# Fitting a nanobody to a DUF551 protein

Let's begin with the surface our nanobody covers. The target is a DUF551 domain-containing protein from Pasteurellaceae, and the site is a patch of strands and adjoining loops, where hydrophobic side chains lie among polar and charged ones. All the structures here are computed, so take every effect on binding as a prediction rather than a measurement.

Here is the target: MSKENNGWISAKTQPVPSDGYFLACTNKKDIKILFRTSEYECLVKHNSLYTVDVKDITHWQPLPESPRD

And here is the starting nanobody: EVQLVESGGGVVQPGRSLRLSCAASGFTISDYSMHWVRQAPGKGLEWIGNILAIGITFYNPSLKSLVTISRDDSTNTLYLQMNSLRAEDTAIYYCARGPRGSYAYGGGRGGFDSWGKGTLVTVSS

The predicted pose of the binder on its target:
């Protein structure tokens, strides 16, 4: 539970999801929307085939729901 | 010689289903992770999903409910089933070979060592 840390979940304590999109922070402090393509790799949500290694993700969180207003 | 040949593309009406095939030669398909990727006109490449050597599949979440990847090891053929096709699914569809091995995982930039020429799917009324 990481509400005080802006909702970030440590990848050390809870692994990134194996299904769906999630917001991730990397070890270089980049923030990206990712999805898993294996146990070891993610892709960035864009259509560029840009990879992020799972081992380089330090924190993650679920995406927020769409705004209601 | 490693070759991948996609087939099954064509013009289809919105809402219909289509199955694409990728015939592989020069290697055993079940030794590699195999992938489907597409490129819509004027867009970048979009990864659709994979099937790993051990048979586990991963899908792009935006397409997960619309696509299914399978393979037939006896015919060395990879398949992409697409349902409820929409105009935005118009693209050239490619199969690609990823890493070898039982624990091979998905590819991204630099992970695919062989690509087919692609098969065009046009979704149009």
């Amino acid at each position: 539970m990481s509400k005080e840390n802006n909702g970030w979940i440590s990848a050390k304590t809870q692994p990134v999801p194996s299904d769906g999109y999630f917001l991730a922070c990397t070890n270089k402090k980049d923030i990206k929307i990712l999805f898993r393509t294996s146990e070891y790799e993610c892709l960035v949500k864009h259509n560029s085939l840009y990879t992020v290694d799972v081992k380089d993700i330090t924190h993650w969180q679920p995406l927020p729901e769409s705004p209601r207003d | 010689e490693v070759q991948l040949v996609e087939s099954g593309g064509g013009v289809v009406q919105p809402g219909r289903s289509l199955r694409l095939s990728c015939a592989a030669s020069g290697f055993t398909i079940s030794d590699y992770s195999m992938h489907w990727v597409r490129q819509a006109p004027g867009k970048g490449l979009e990864w659709i999903g994979n099937i790993l050597a051990i048979g586990i599949t991963f899908y792009n979440p935006s397409l997960k409910s619309l696509v299914t990847i399978s393979r037939d090891d006896s015919t060395n053929t990879l398949y992409l089933q697409m349902n409820s096709l929409r105009a935005e699914d118009t693209a050239i569809y490619y199969c690609a070979r990823g890493p070898r091995g039982s624990y091979a995982y998905g590819g991204g930039r630099g992970g695919f060592d062989s690509w087919g020429k692609g098969t065009l799917v046009t979704v149009s009324s």

We number each chain sequentially, without an antibody numbering scheme. In the nanobody's framework, W47 rests against target F35, T37, L43 and L49, N60 and S62 hydrogen-bond to target Y21, and K64 forms a salt bridge with target D19. In the binding loop CDR2, N50 hydrogen-bonds to the backbone of target T37, and F58 lies along target R36, T37 and S38. In the CDR3 loop, Y105 leans on target E41.

Each mutant is built from the best design so far and compared with it, beginning with this one. Mutations are always in the nanobody.

## 1. F58I

Following F58I, predicted binding to the target is sharply reduced. The phenylalanine ring lies along target R36, T37 and S38, whereas with isoleucine the nanobody cannot be placed reliably. Both side chains are hydrophobic, so we can suspect that shape matters: a short, branched chain cannot cover the same surface as a flat ring.

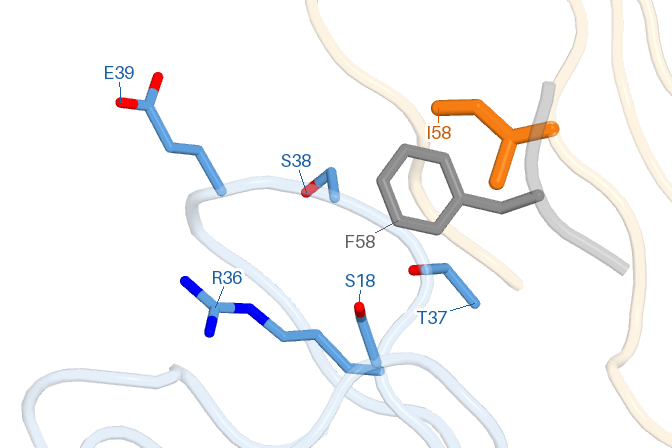
F58I beside target R36, T37 and S38, with the old side chain in gray, the new one in orange and target residues in blue. Here and below, any dashes link polar atoms that lie close in one sampled model; the description keeps to bonds found in a majority of the models.

## 2. F58I and Y105F

The predicted affinity of the F58I, Y105F mutant comes out behind that of the start. It gives up the ring against target R36 to S38 and the hydroxyl of the tyrosine beside target E41. The drop is milder than with F58I alone, but the binding geometry is too uncertain to tell us why.

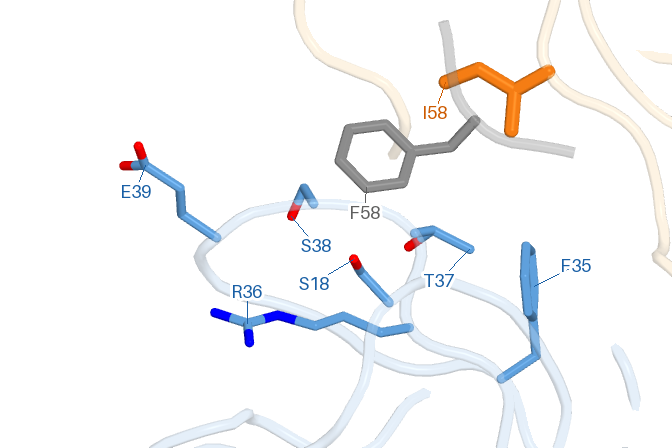
The F58I mutation near target S18, F35, R36, T37 and S38.

## 3. F58D and Y105F

Our model estimates that F58D with Y105F greatly diminishes binding, and it offers no dependable arrangement of the complex. Position 105, formerly against target E41, carries the same phenylalanine as in the previous mutant. The heavier loss therefore points to aspartate, whose short, charged side chain seems a poor substitute for a ring, even with positively charged target R36 nearby.

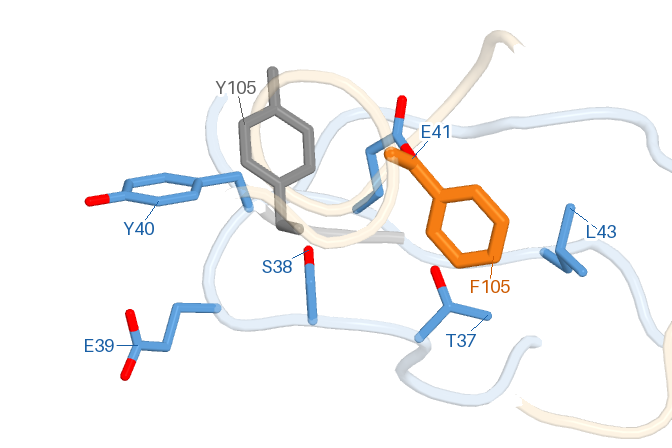
Y105F near target Y40, E41 and L43, with the mutant laid onto the earlier design's pose.

## 4. F58L

With F58L, modelled binding falls steeply. Leucine branches farther from the backbone than isoleucine and often stands in for phenylalanine. Here, though, the original contacts with target R36, T37 and S38 give way to an ill-defined complex, which again suggests that being hydrophobic is not enough.

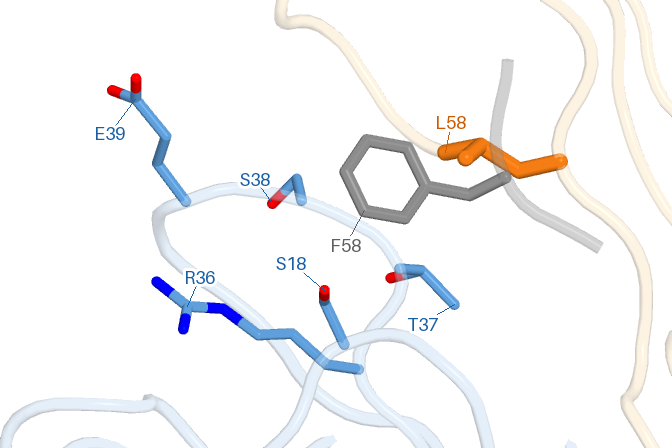
F58L alongside target S18, R36, T37 and S38.

## 5. F58E and Y105M

Set against the start, the F58E, Y105M mutant comes out far behind in computed affinity. Flexible chains replace the rings that meet target R36 to S38 and E41, and we cannot trust any new contacts. Glutamate may be costly to shield from water, although we cannot separate its effect from that of methionine.

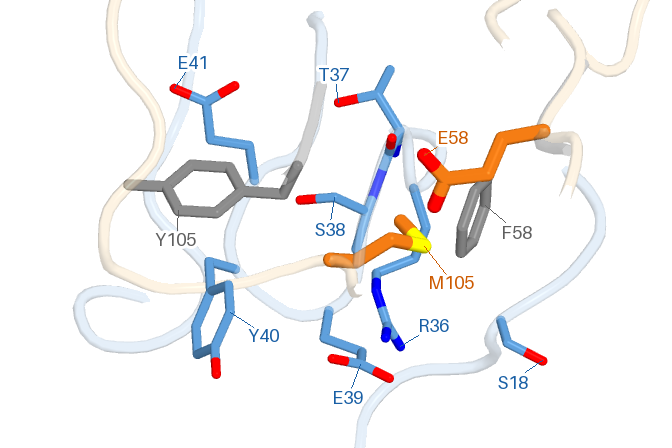
F58E and Y105M near target R36, T37, S38 and E41, with the mutant superimposed on the earlier design's pose.

## 6. Y105P

Our model estimates that Y105P leaves binding about the same. Proline sits against target E41, as tyrosine does, despite having neither an aromatic ring nor a hydroxyl. We can infer that the tyrosine side chain contributes little on balance. The start remains the best design so far.

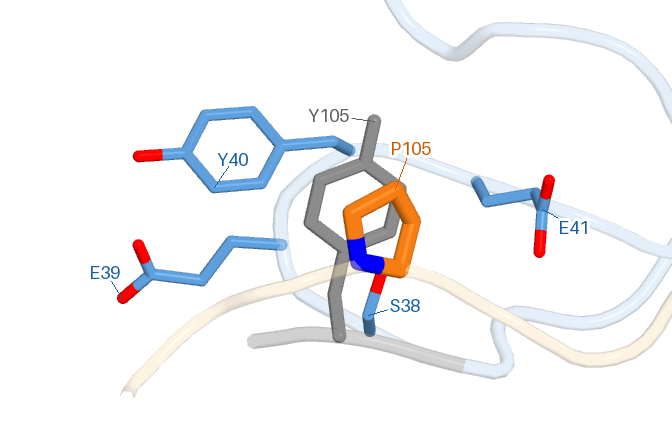
Y105P beside target S38, E39, Y40 and E41.

## 7. F58H

Following F58H, expected binding is much weaker, and the nanobody's placement becomes uncertain. Histidine does keep a flat aromatic ring, but a smaller and more polar one. The contact with target R36, T37 and S38 appears to need a broader, more hydrophobic face.

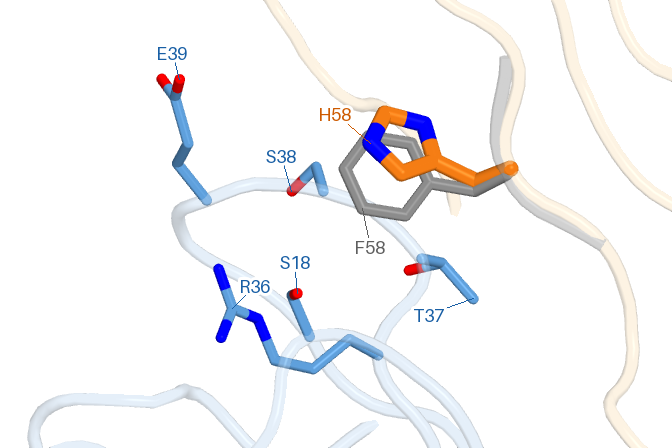
F58H near target R36, T37 and S38, with the mutant overlaid on the earlier design's pose.

## 8. N50H and Y59M

The predicted affinity of the N50H, Y59M mutant trails the start by a wide margin. In the starting CDR2, N50 hydrogen-bonds to the backbone of target T37, while Y59 only grazes target F35. The mutant yields no convincing complex. A bulkier histidine could spoil that hydrogen bond, or losing tyrosine could unsettle the loop, and this pair cannot tell us which.

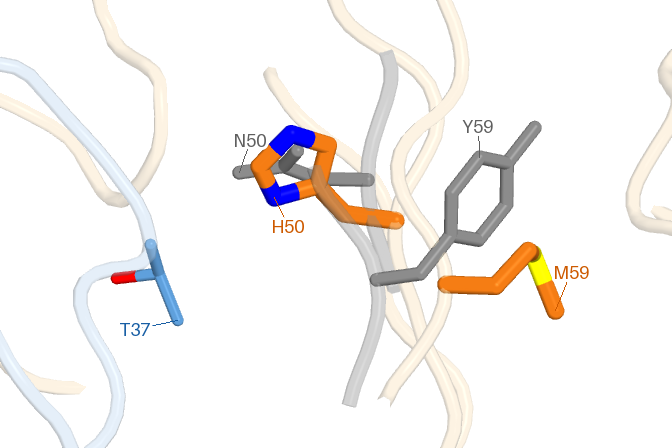
N50H and Y59M, shown with target T37.

## 9. Y105G and G106N

Our model estimates that Y105G with G106N boosts binding. Position 105 goes from leaning on target E41 to merely brushing it, along with target T37 and S38. Position 106, previously in faint contact, now makes a backbone hydrogen bond to target E41. Moving the flexible glycine may let CDR3 bring its backbone closer, though the credit belongs to the pair. We carry both mutations forward.

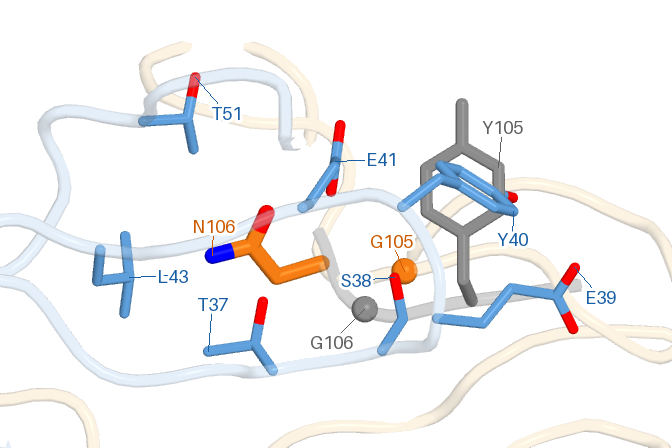
Y105G and G106N among target T37, S38, E41, L43 and T51.

## 10. S102N

Following S102N, predicted binding is enhanced, and this becomes the best design so far. Serine has no lasting contact with the target, and asparagine only skims target S38 and Y40, so look at the rest of the nanobody. L52 now meets target S38, while A104 settles against target T37 and makes a backbone hydrogen bond to target E41.

In exchange, N106 loses its backbone bond to target E41, and R109 leaves target Y50. The benefit is probably indirect, coming from a reseating of CDR3.

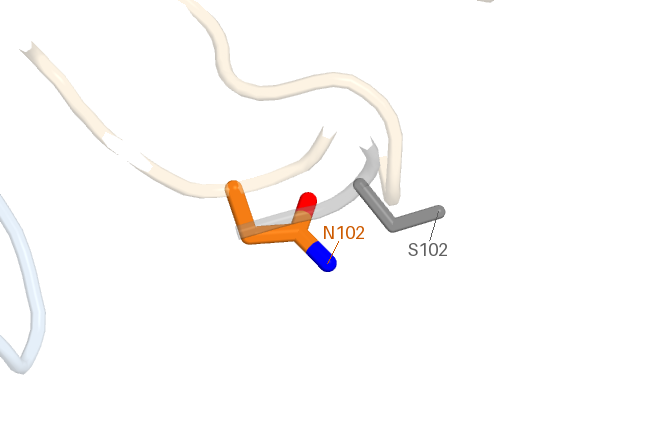
S102N, with no target residue close enough to be drawn.

## 11. F58M and N102F

Against this new best design, the F58M, N102F mutant comes out far behind in modelled affinity. Methionine keeps target R36 and T37 but misses S38, and F102 finds no stable partner. The contacts just gained by nanobody L52 and A104 disappear. A new backbone bond from G107 to target E41 and contact between W115 and target L49 apparently do not compensate. Either mutation, or both, could be responsible.

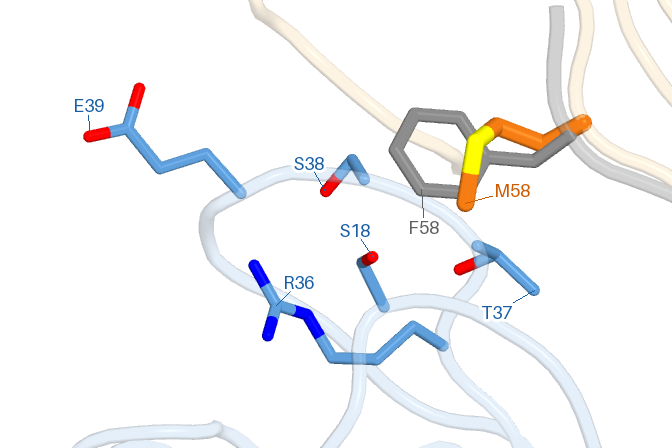
The F58M mutation next to target R36, T37 and S38.

## 12. A104S and N106F

Our model estimates that A104S with N106F diminishes binding. Serine keeps alanine's backbone bond to target E41 and adds hydrogen bonds to target T37 and E41. Phenylalanine trades asparagine's hydrogen bond to target T51 for packing against target T37, L43 and T51.

Those local contacts alone don't explain the loss. The cost may lie in the framework, where L45 loses its contact with target L49 and N60 its hydrogen bond to target Y21.

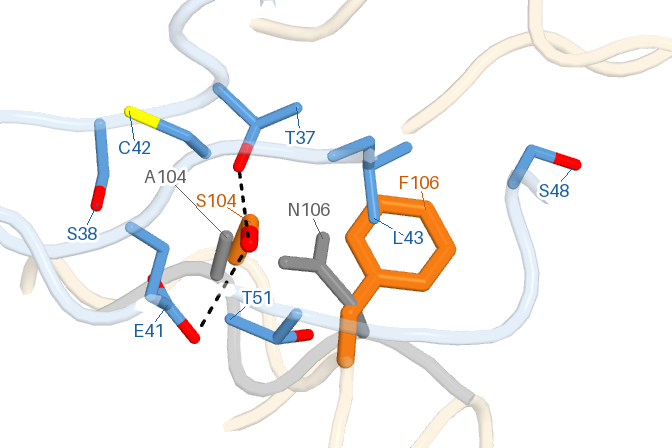
A104S and N106F among target T37, E41, L43 and T51.

## 13. G105A

After G105A, computed binding drops sharply, although we add only a methyl group. In the best design so far, G105 makes a backbone hydrogen bond to target E41, which alanine hardly reaches. Its neighbor A104 also loses its bond and packing with E41, and picks up target S38. Glycine permits backbone angles and close approaches that alanine resists, and this loop probably relies on that freedom.

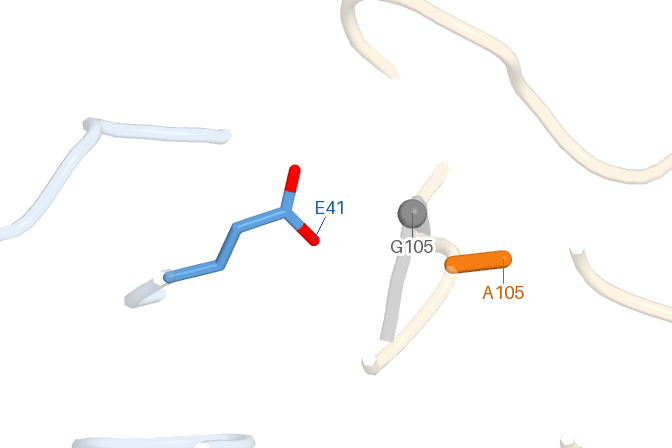
G105A beside target E41.

## 14. A104Y and R109H

The expected affinity of the A104Y, R109H mutant falls far short of the best design so far. Alanine nestles against target T37 and E41, with a backbone bond to the latter, whereas tyrosine lies against target D53 instead. Position 109 goes from no persistent contact to a light touch on target T51, and nanobody N106 regains its backbone bond to target E41. Tyrosine may be too large for alanine's place, but neither mutation is tested alone.

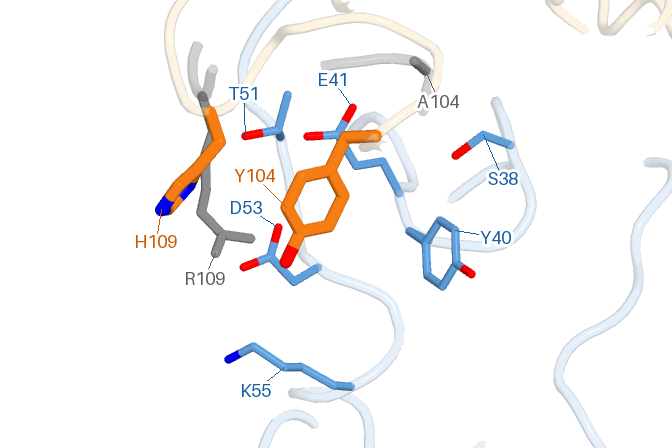
A104Y and R109H near target E41, T51 and D53, with the old nanobody laid onto the new pose.

## 15. N102W

Our model estimates that N102W greatly weakens binding. Asparagine's glancing contact with target S38 and Y40 is gone, and tryptophan gains no steady contact in return. Nanobody A104 also loses its packing against target T37 and its backbone bond to target E41, as it does in the mutant carrying N102F. This supports the idea that position 102 acts through the shape of the loop.

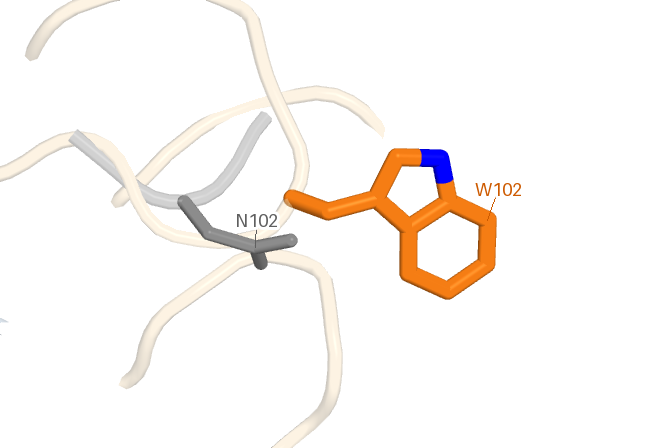
N102W, with no target residue near enough to appear.

## 16. G105P and N106F

Following G105P and N106F, predicted binding is reduced. Phenylalanine rests on target L43 and T51 in place of asparagine's hydrogen bond to T51, and nanobody positions 104 and 105 both lose their backbone bonds to target E41.

Recall that proline is tolerated at 105 in the starting design, where that position makes no such bond. Having no backbone NH to donate may matter now, although N106F could share the blame.

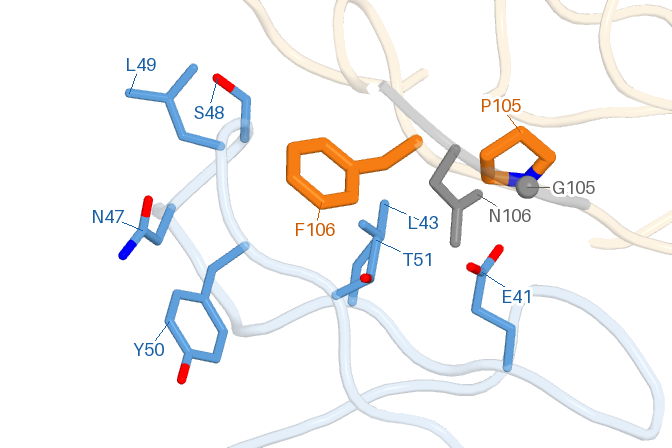
G105P and N106F near target E41, L43, L49 and T51.

## 17. F58W

The predicted affinity of the F58W mutant, set against the best design so far, comes out ahead. Tryptophan keeps phenylalanine's contacts with target R36, T37 and S38 and extends to target S18. Elsewhere, nanobody W115 comes to rest on target L49. The larger ring system seems to preserve the flat face that suits this surface while covering more of it. We carry F58W forward.

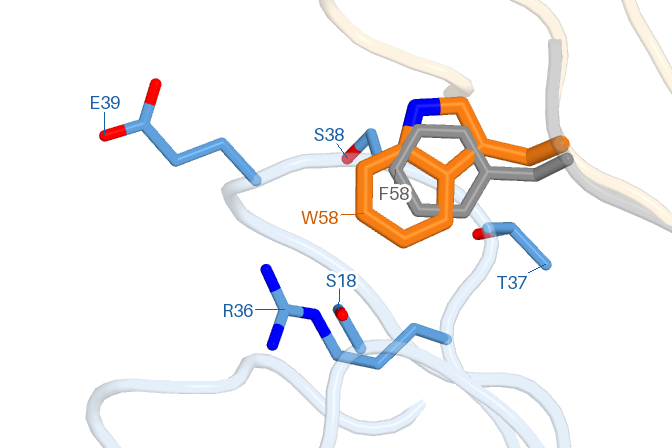
F58W alongside target S18, R36, T37 and S38.

## 18. W58L

Our model estimates that W58L severely diminishes binding. Without the rings spanning target S18 and R36 to S38, the nanobody has no well-defined position on the target. This echoes F58L and suggests that the revised CDR3 cannot make up for losing a large aromatic side chain here.

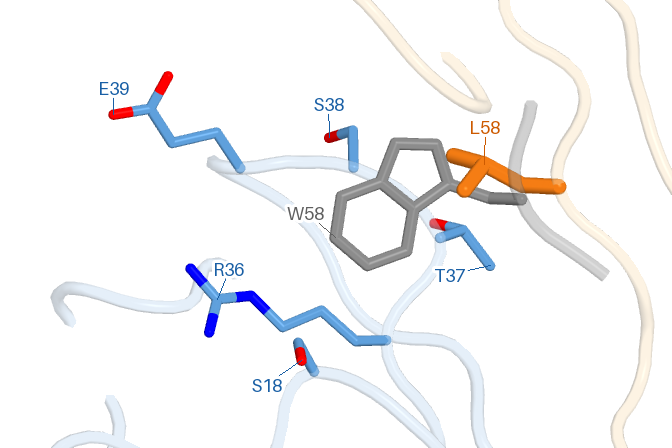
W58L next to target S18, R36, T37 and S38.

## 19. N106F

Following N106F alone, modelled binding is greatly reduced. In the best design so far, asparagine now only brushes target E41, L43, L49 and T51. Phenylalanine presses against target T37, E41, L43 and T51 and adds a backbone bond to E41, so the contacts don't explain the outcome. Loop strain or burial of the target's charged E41 might, but that is conjecture. We keep asparagine.

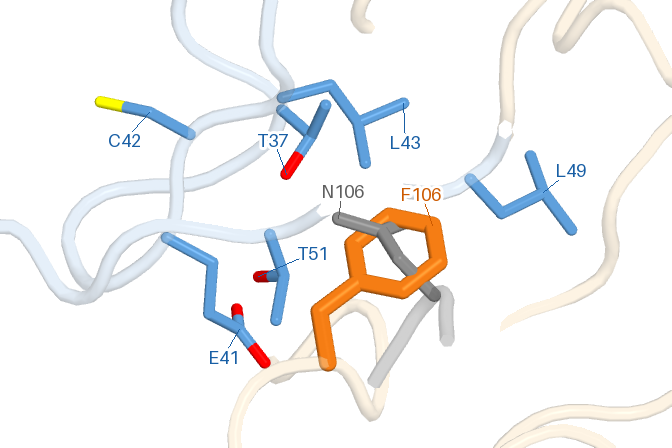
N106F among target T37, E41, L43 and T51.

## What this target wants from a binder

The best design overall is mutant 17, which carries F58W, S102N, Y105G and G106N and is predicted to bind far better than the start.

Here is its sequence: EVQLVESGGGVVQPGRSLRLSCAASGFTISDYSMHWVRQAPGKGLEWIGNILAIGITWYNPSLKSLVTISRDDSTNTLYLQMNSLRAEDTAIYYCARGPRGNYAGNGGRGGFDSWGKGTLVTVSS

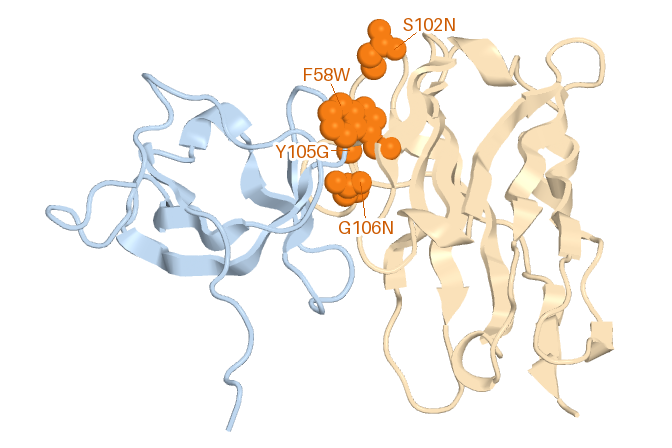
The whole final complex, with the target in pale blue, the nanobody in pale orange and side chains that differ from the start as orange spheres.

In this confidently modelled interface, nanobody L45, W47, F112 and W115 gather around target L49, with W47 also covering target F35, T37 and L43. Nanobody N60, P61 and S62 engage target Y21, N50 bonds to the backbone of target T37, and K64 and R109 form salt bridges with target D19 and D53, respectively. None of these positions is mutated alone, so the case for their hydrophobic, polar and charged side chains rests mainly on the structure.

At nanobody position 58, the predictions favor a broad aromatic face over target R36 to S38, with tryptophan ahead of phenylalanine. Every mutant with an aliphatic residue, an acid or histidine there fares worse.

In CDR3, they favor a loop that offers its backbone to the target: small A104 and flexible G105 bond to target E41, and G107 to target T51. They also favor asparagine at 102 and 106, even though neither touches the target much. They argue against large aromatics at those positions, against even alanine in place of G105 and, less certainly, against bulk at 104. So the predictions favor a large ring in CDR2 and small or polar residues along this stretch of CDR3, where extra contacts need not mean tighter binding.